Interviewer: What is the target?

Designer: Nitrogen regulatory protein P-II from Leptonema illini.

Interviewer: The target sequence is MKKIEAYIRPFKLEELKKELLALGVSELRFFPVQEWSEVHVQEFYRGTVFEVDFVTRTVLMLLVEDEAVERVIRVIQNLCSTGSRQESGEGDGRVLVIPVEREVRL

The starting binder, a 73-residue minibinder, is GLGNVNYSREDKEFLFFKAINLAVKALQTGDESQLRKAVDIVKESRELFEMVAKYLKDYYPESKYELFMRVAQ

Computed backbone of the complex, before any changes:
């Protein structure tokens, strides 16, 4: 059994939830994080500029059987990765695959 | 009031991301002027505004959500 911990852009969350439920994933946990980042000055409505020192992401956590890991990763990659840039996921996030040594239910 | 501009999926994603980062920063610092600028990014699209509002309602204390909604009036 593996824990998958995916760091994704918040906009992607609802679509990813649908796809994972369709695969039969029954337990999802998610929460927002702020990743410290050197964020460039951004212009927005009426030319006002802000400095932001973090990137907001959503963390998705789920448990999967070993046999399902690659299928789940593929779904995450397909929905969350930038199309033409396959070499870097820094702006799109990342996926960790973590072995679960032991689960104890309370 | 909220506009009815219909952005492409890519533009919605970009504007949502930008608005969320700015709104979260403004809520952390308590800067209502900065929070209004985050609202201004999304207020031309009811859909996009509601997505940002839902994000704040789902993940932040009710007082922070209420501040965002008050600034958006």

Where is the site?

Designer: It spans the target's loop residue R9, a helical stretch from P10 to K17, and strand residues including P32, Q34, Y45 and T48 through T56. All structures and binding effects here are predicted by computation, not measured in a laboratory.

Interviewer: What does Q28M do, in the binder's first helix?

Designer: It is predicted to be neutral. The starting design, our baseline, has no reliable placement on the target, and trading a polar amide for methionine does not supply one.

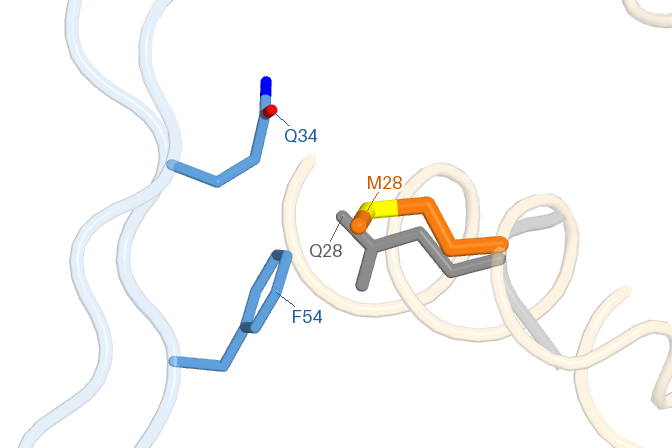
Q28M near target Q34 and F54, with the old binder laid onto the new pose, the old side chain gray, the new one orange and target residues blue. Dashes in these pictures mark polar contacts in a single prediction; the text goes by what most predictions agree on, which may be fewer bonds.

Interviewer: And A38N, in the second helix?

Designer: That candidate ranks worse. Asparagine generally suits helices less well than alanine, which may matter, but neither version docks convincingly, so contacts cannot explain it.

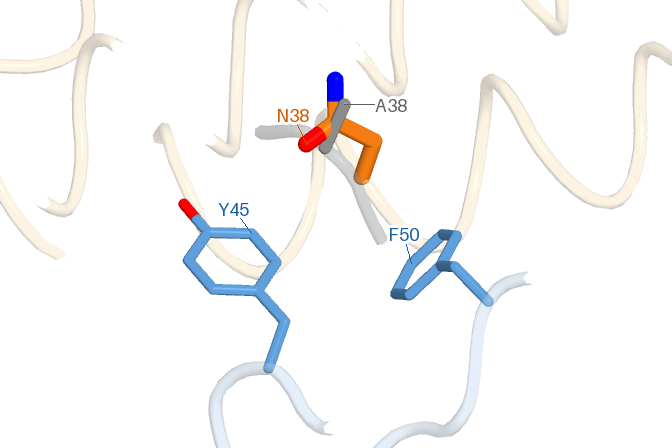
A38N with target Y45 and F50.

Interviewer: What about R9S, in the first helix?

Designer: The ranking hardly moves. The binder loses a long, positive side chain, and its placement stays uncertain.

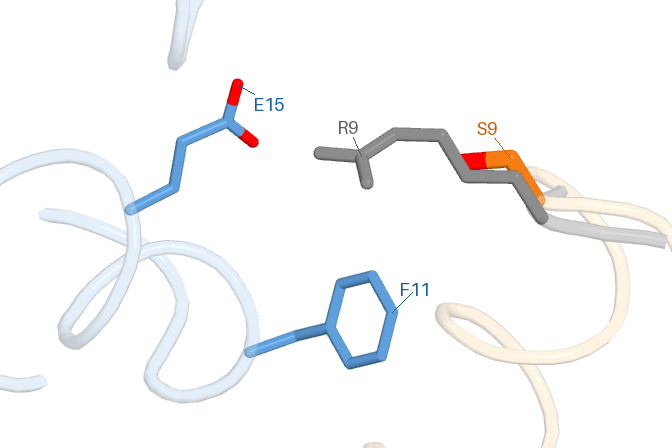
R9S with target F11 and E15.

Interviewer: How does Q34E fare, in the binder's second helix?

Designer: The predicted effect is neutral. It adds a negative charge with little change in shape, and the binder still has no settled position.

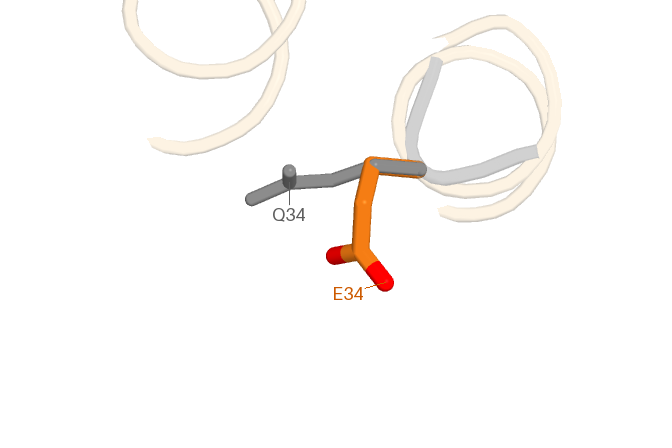
Q34E, with the old binder laid onto the new pose and no target residue close enough to draw.

Interviewer: And D40N, in the same helix?

Designer: The calculation is indifferent. Removing this negative charge leaves the docking unresolved.

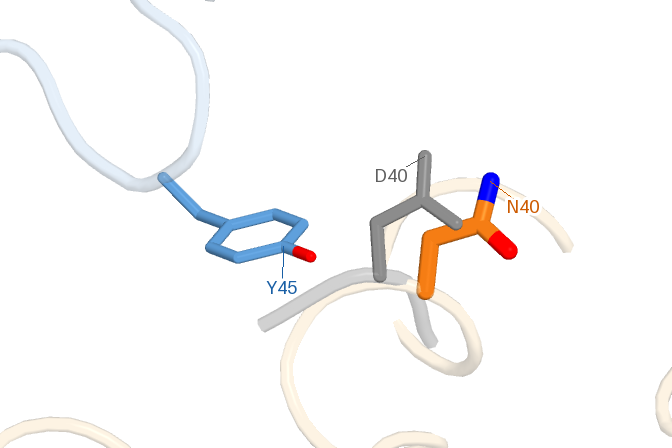
D40N with target Y45.

Interviewer: What happens with F17D, in the first helix?

Designer: It is favored by the calculation and becomes the baseline. With phenylalanine there was no trustworthy pose. Now there is one, in which the aspartate lies against target R9, forms a salt bridge with it and hydrogen-bonds to the backbone of target F11. A carboxylate can pair with arginine and accept a backbone hydrogen bond, whereas phenylalanine can form neither link, so it plausibly anchors the helix.

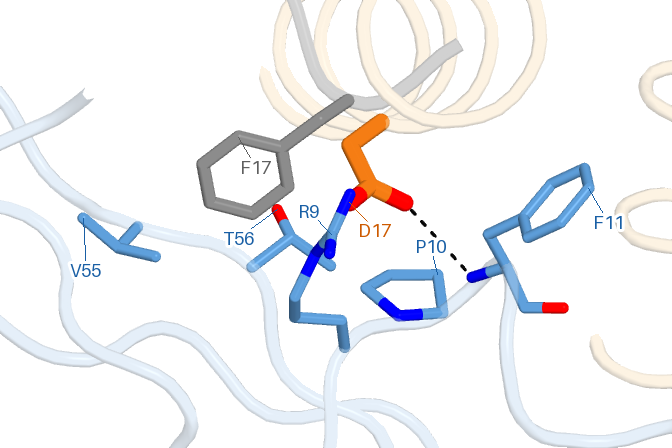
F17D with target R9, P10, F11, V55 and T56.

Interviewer: What about Y7F, in the loop before that helix?

Designer: It ranks about level with the baseline, so it is not kept. The mutation removes a hydroxyl, and neither ring makes a consistent contact with the target.

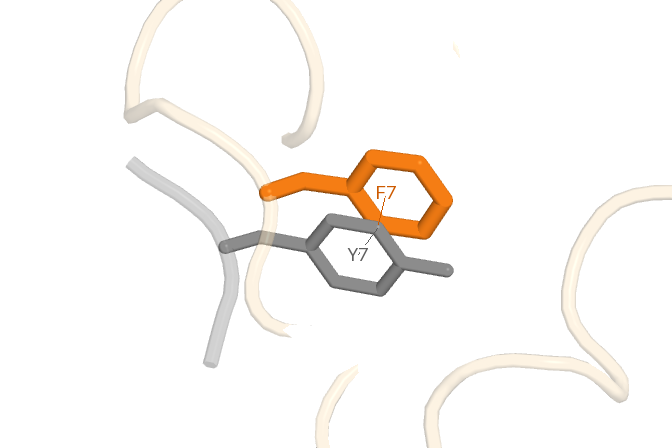
Y7F, with no target residue close enough to draw.

Interviewer: And N21T, in the first helix?

Designer: This is predicted to be neutral. The asparagine hydrogen-bonds to the backbones of target F54 and T56, and to the T56 side chain. Threonine retains only the T56 backbone bond, which suggests a small polar group can suffice along this strand.

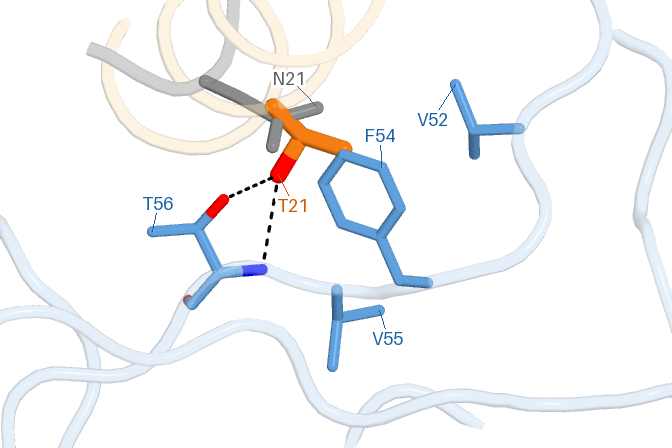
N21T with target V52, F54, V55 and T56.

Interviewer: What does Q28S do?

Designer: The ranking is essentially unchanged. The binder's glutamine hydrogen-bonds to target Q34, while the shorter serine only grazes it. That bond appears dispensable.

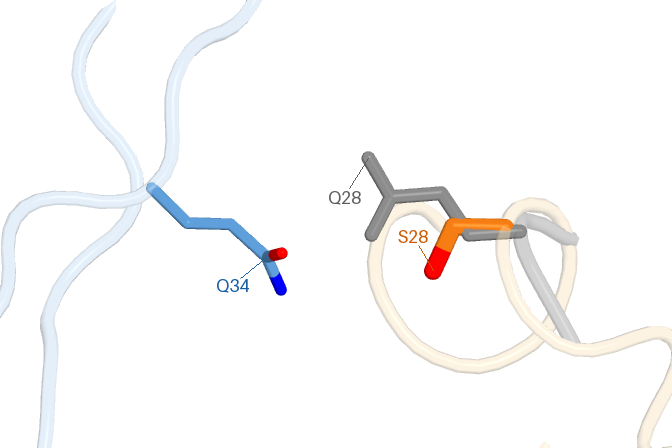
Q28S with target Q34, the old binder laid onto the new pose.

Interviewer: How about Y55H, in the third helix?

Designer: The predicted effect is positive, and this candidate becomes the baseline. Histidine keeps the tyrosine's contacts with target P10 and L13 but gives up its hydrogen bond to target T58. Binder Y59 leaves target P32 and gains hydrogen bonds to target E14 and K17, while binder I20 and V24 lose contact with target T56 and Q34, respectively. The smaller ring may let the third helix settle into better polar pairings.

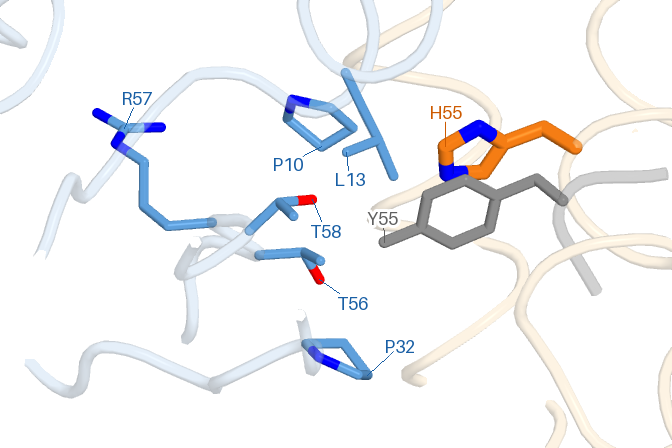
Y55H with target P10, L13, P32, T56 and T58.

Interviewer: And L15W, in the first helix?

Designer: It is neither favored nor disfavored. Leucine rests against target Y45, whereas the bulkier tryptophan merely brushes target F44. Binder Q28, K37 and I41 gain contacts with target Q34, F50 and Y45, respectively, but binder F14 loses target Y45 and binder H55 loses target L13. These shifts may cancel out.

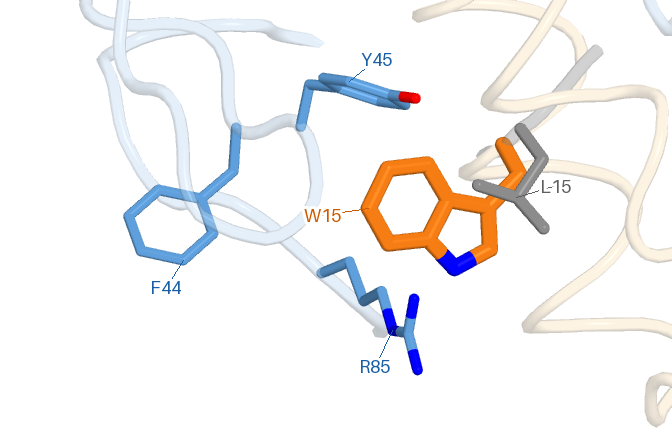
L15W with target F44, Y45 and R85.

Interviewer: What about F14Y, next door?

Designer: The calculation shows little difference, so the baseline stands. Phenylalanine sits against target Y45, while tyrosine, with its added hydroxyl, just skims target R9. Binder L15 also loses target Y45, and binder K18 loses its salt bridge to target E43. The contacts do not explain why those losses cost so little.

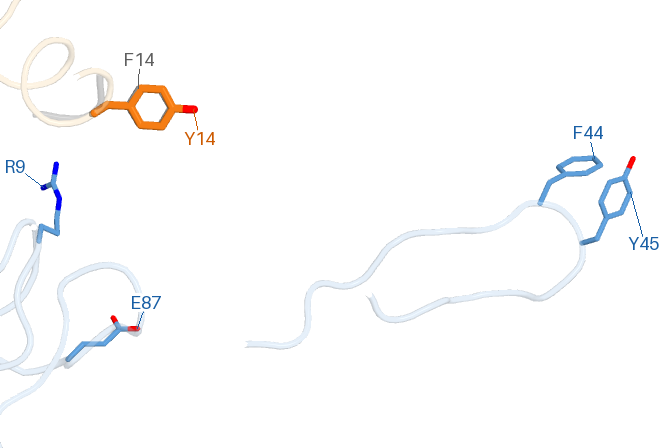
F14Y with target R9, F44, Y45 and E87.

Interviewer: What does Y7F do on the present baseline?

Designer: It ranks far better and is carried forward. The tyrosine had no lasting target contact, and phenylalanine only lightly meets target Y45 and R46. Further away, binder V24 gains packing against target Q34 and F54, and binder K25 hydrogen-bonds to the backbone of target E51, although binder D17 loses its packing against target R9. The ring's own contacts hardly explain so large a gain, so the effect may be indirect. This mutation was neutral before Y55H, which suggests its value depends on the rest of the binder.

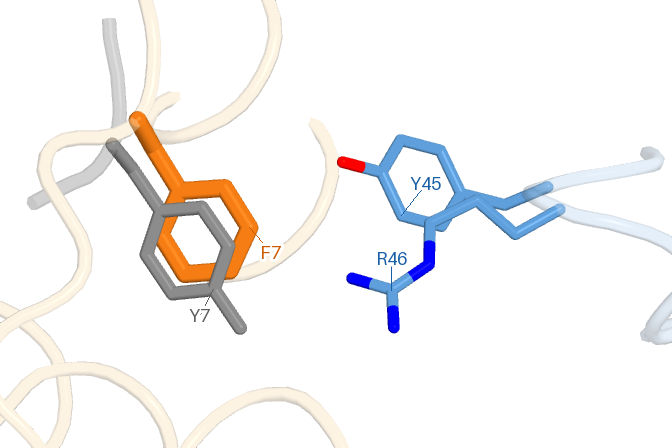
Y7F with target Y45 and R46.

Interviewer: And F16L, in the first helix?

Designer: It is strongly disfavored by the calculation. Phenylalanine lies against target P10 and F11, and with leucine the whole binder loses its reliable placement. Aromatic rings fit well against proline and other rings, so hydrophobicity alone is probably not enough here.

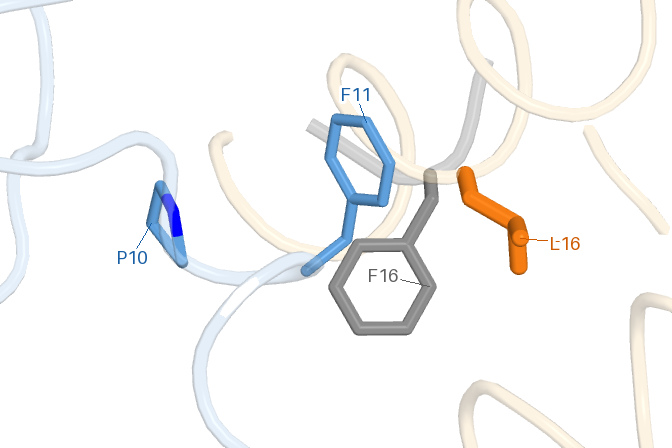
F16L with target P10 and F11.

Interviewer: How does N21T fare on this baseline?

Designer: Again the predicted effect is neutral, and asparagine stays. Threonine preserves the packing against target V52 and F54 and the hydrogen bonds to the backbone and side chain of target T56. It loses the F54 backbone bond and the packing against T56, though binder I20 now touches that residue. The essentials seem to survive.

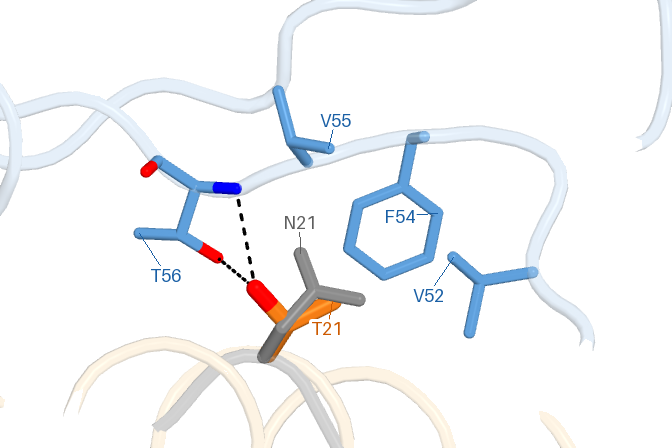
N21T with target V52, F54, V55 and T56.

Interviewer: And N21R?

Designer: That is predicted to be highly deleterious. Arginine still touches target V52 and F54 and forms a salt bridge with target E90, while binder K25 gains one with target D53. But the asparagine's hydrogen bonds to the strand disappear, binder D11 loses its hydrogen bond and packing with target Y45, and binder F14 loses target E43. Since threonine is tolerated, the likely problem is a side chain too long to bond with the strand without disturbing its neighbors.

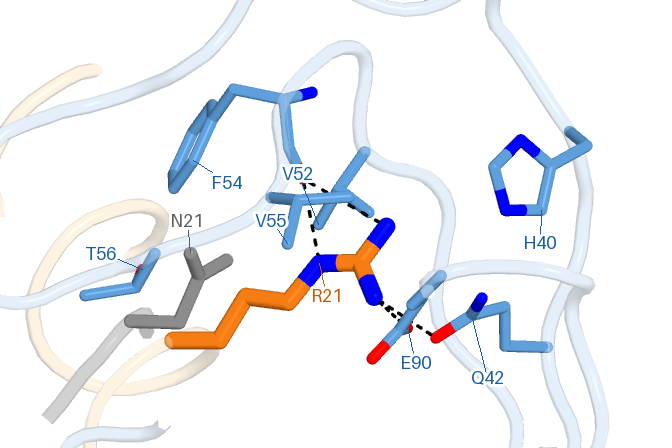
N21R with target V52, F54, T56 and E90.

Interviewer: Which design comes out best overall?

Designer: The one carrying F17D, Y55H and Y7F. It ranks far better than the start and has a confidently predicted interface.

Its sequence is GLGNVNFSREDKEFLFDKAINLAVKALQTGDESQLRKAVDIVKESRELFEMVAKHLKDYYPESKYELFMRVAQ

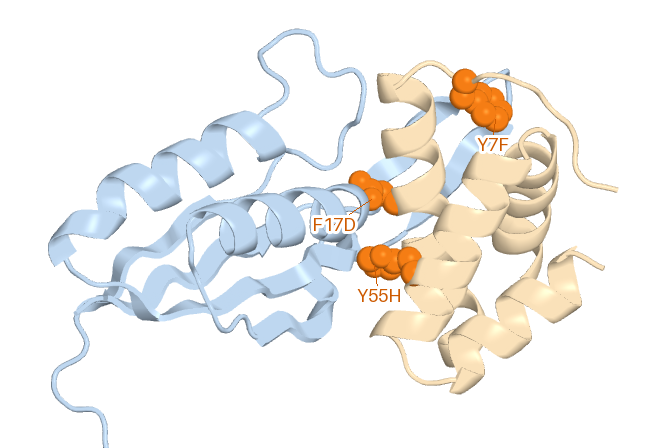
The final complex, with the target pale blue, the binder pale orange and side chains that differ from the start as orange spheres.

Interviewer: So what does this target want from a binder?

Designer: The predictions favor a first helix that mixes aromatic packing with well-placed polar groups. Binder position 16 wants an aromatic ring against target P10 and F11, and position 17 a carboxylate for target R9 and the F11 backbone. Position 21 wants a short polar residue, asparagine or threonine, bonding to target T56. Histidine is preferred to tyrosine at binder position 55, beside target P10 and L13, and with it present, phenylalanine is preferred at position 7.

In the final model, binder F14, L15 and I41 also cover target Y45, and binder F14, L22 and A38 meet target F50. Binder E13 forms salt bridges with target R9 and K12, and binder K18 with target E43 and E90, though neither binder residue is tested by mutation.

The predictions argue against leucine at binder position 16, arginine at 21 despite its new salt bridge and, on weaker evidence from an unsettled pose, asparagine at 38.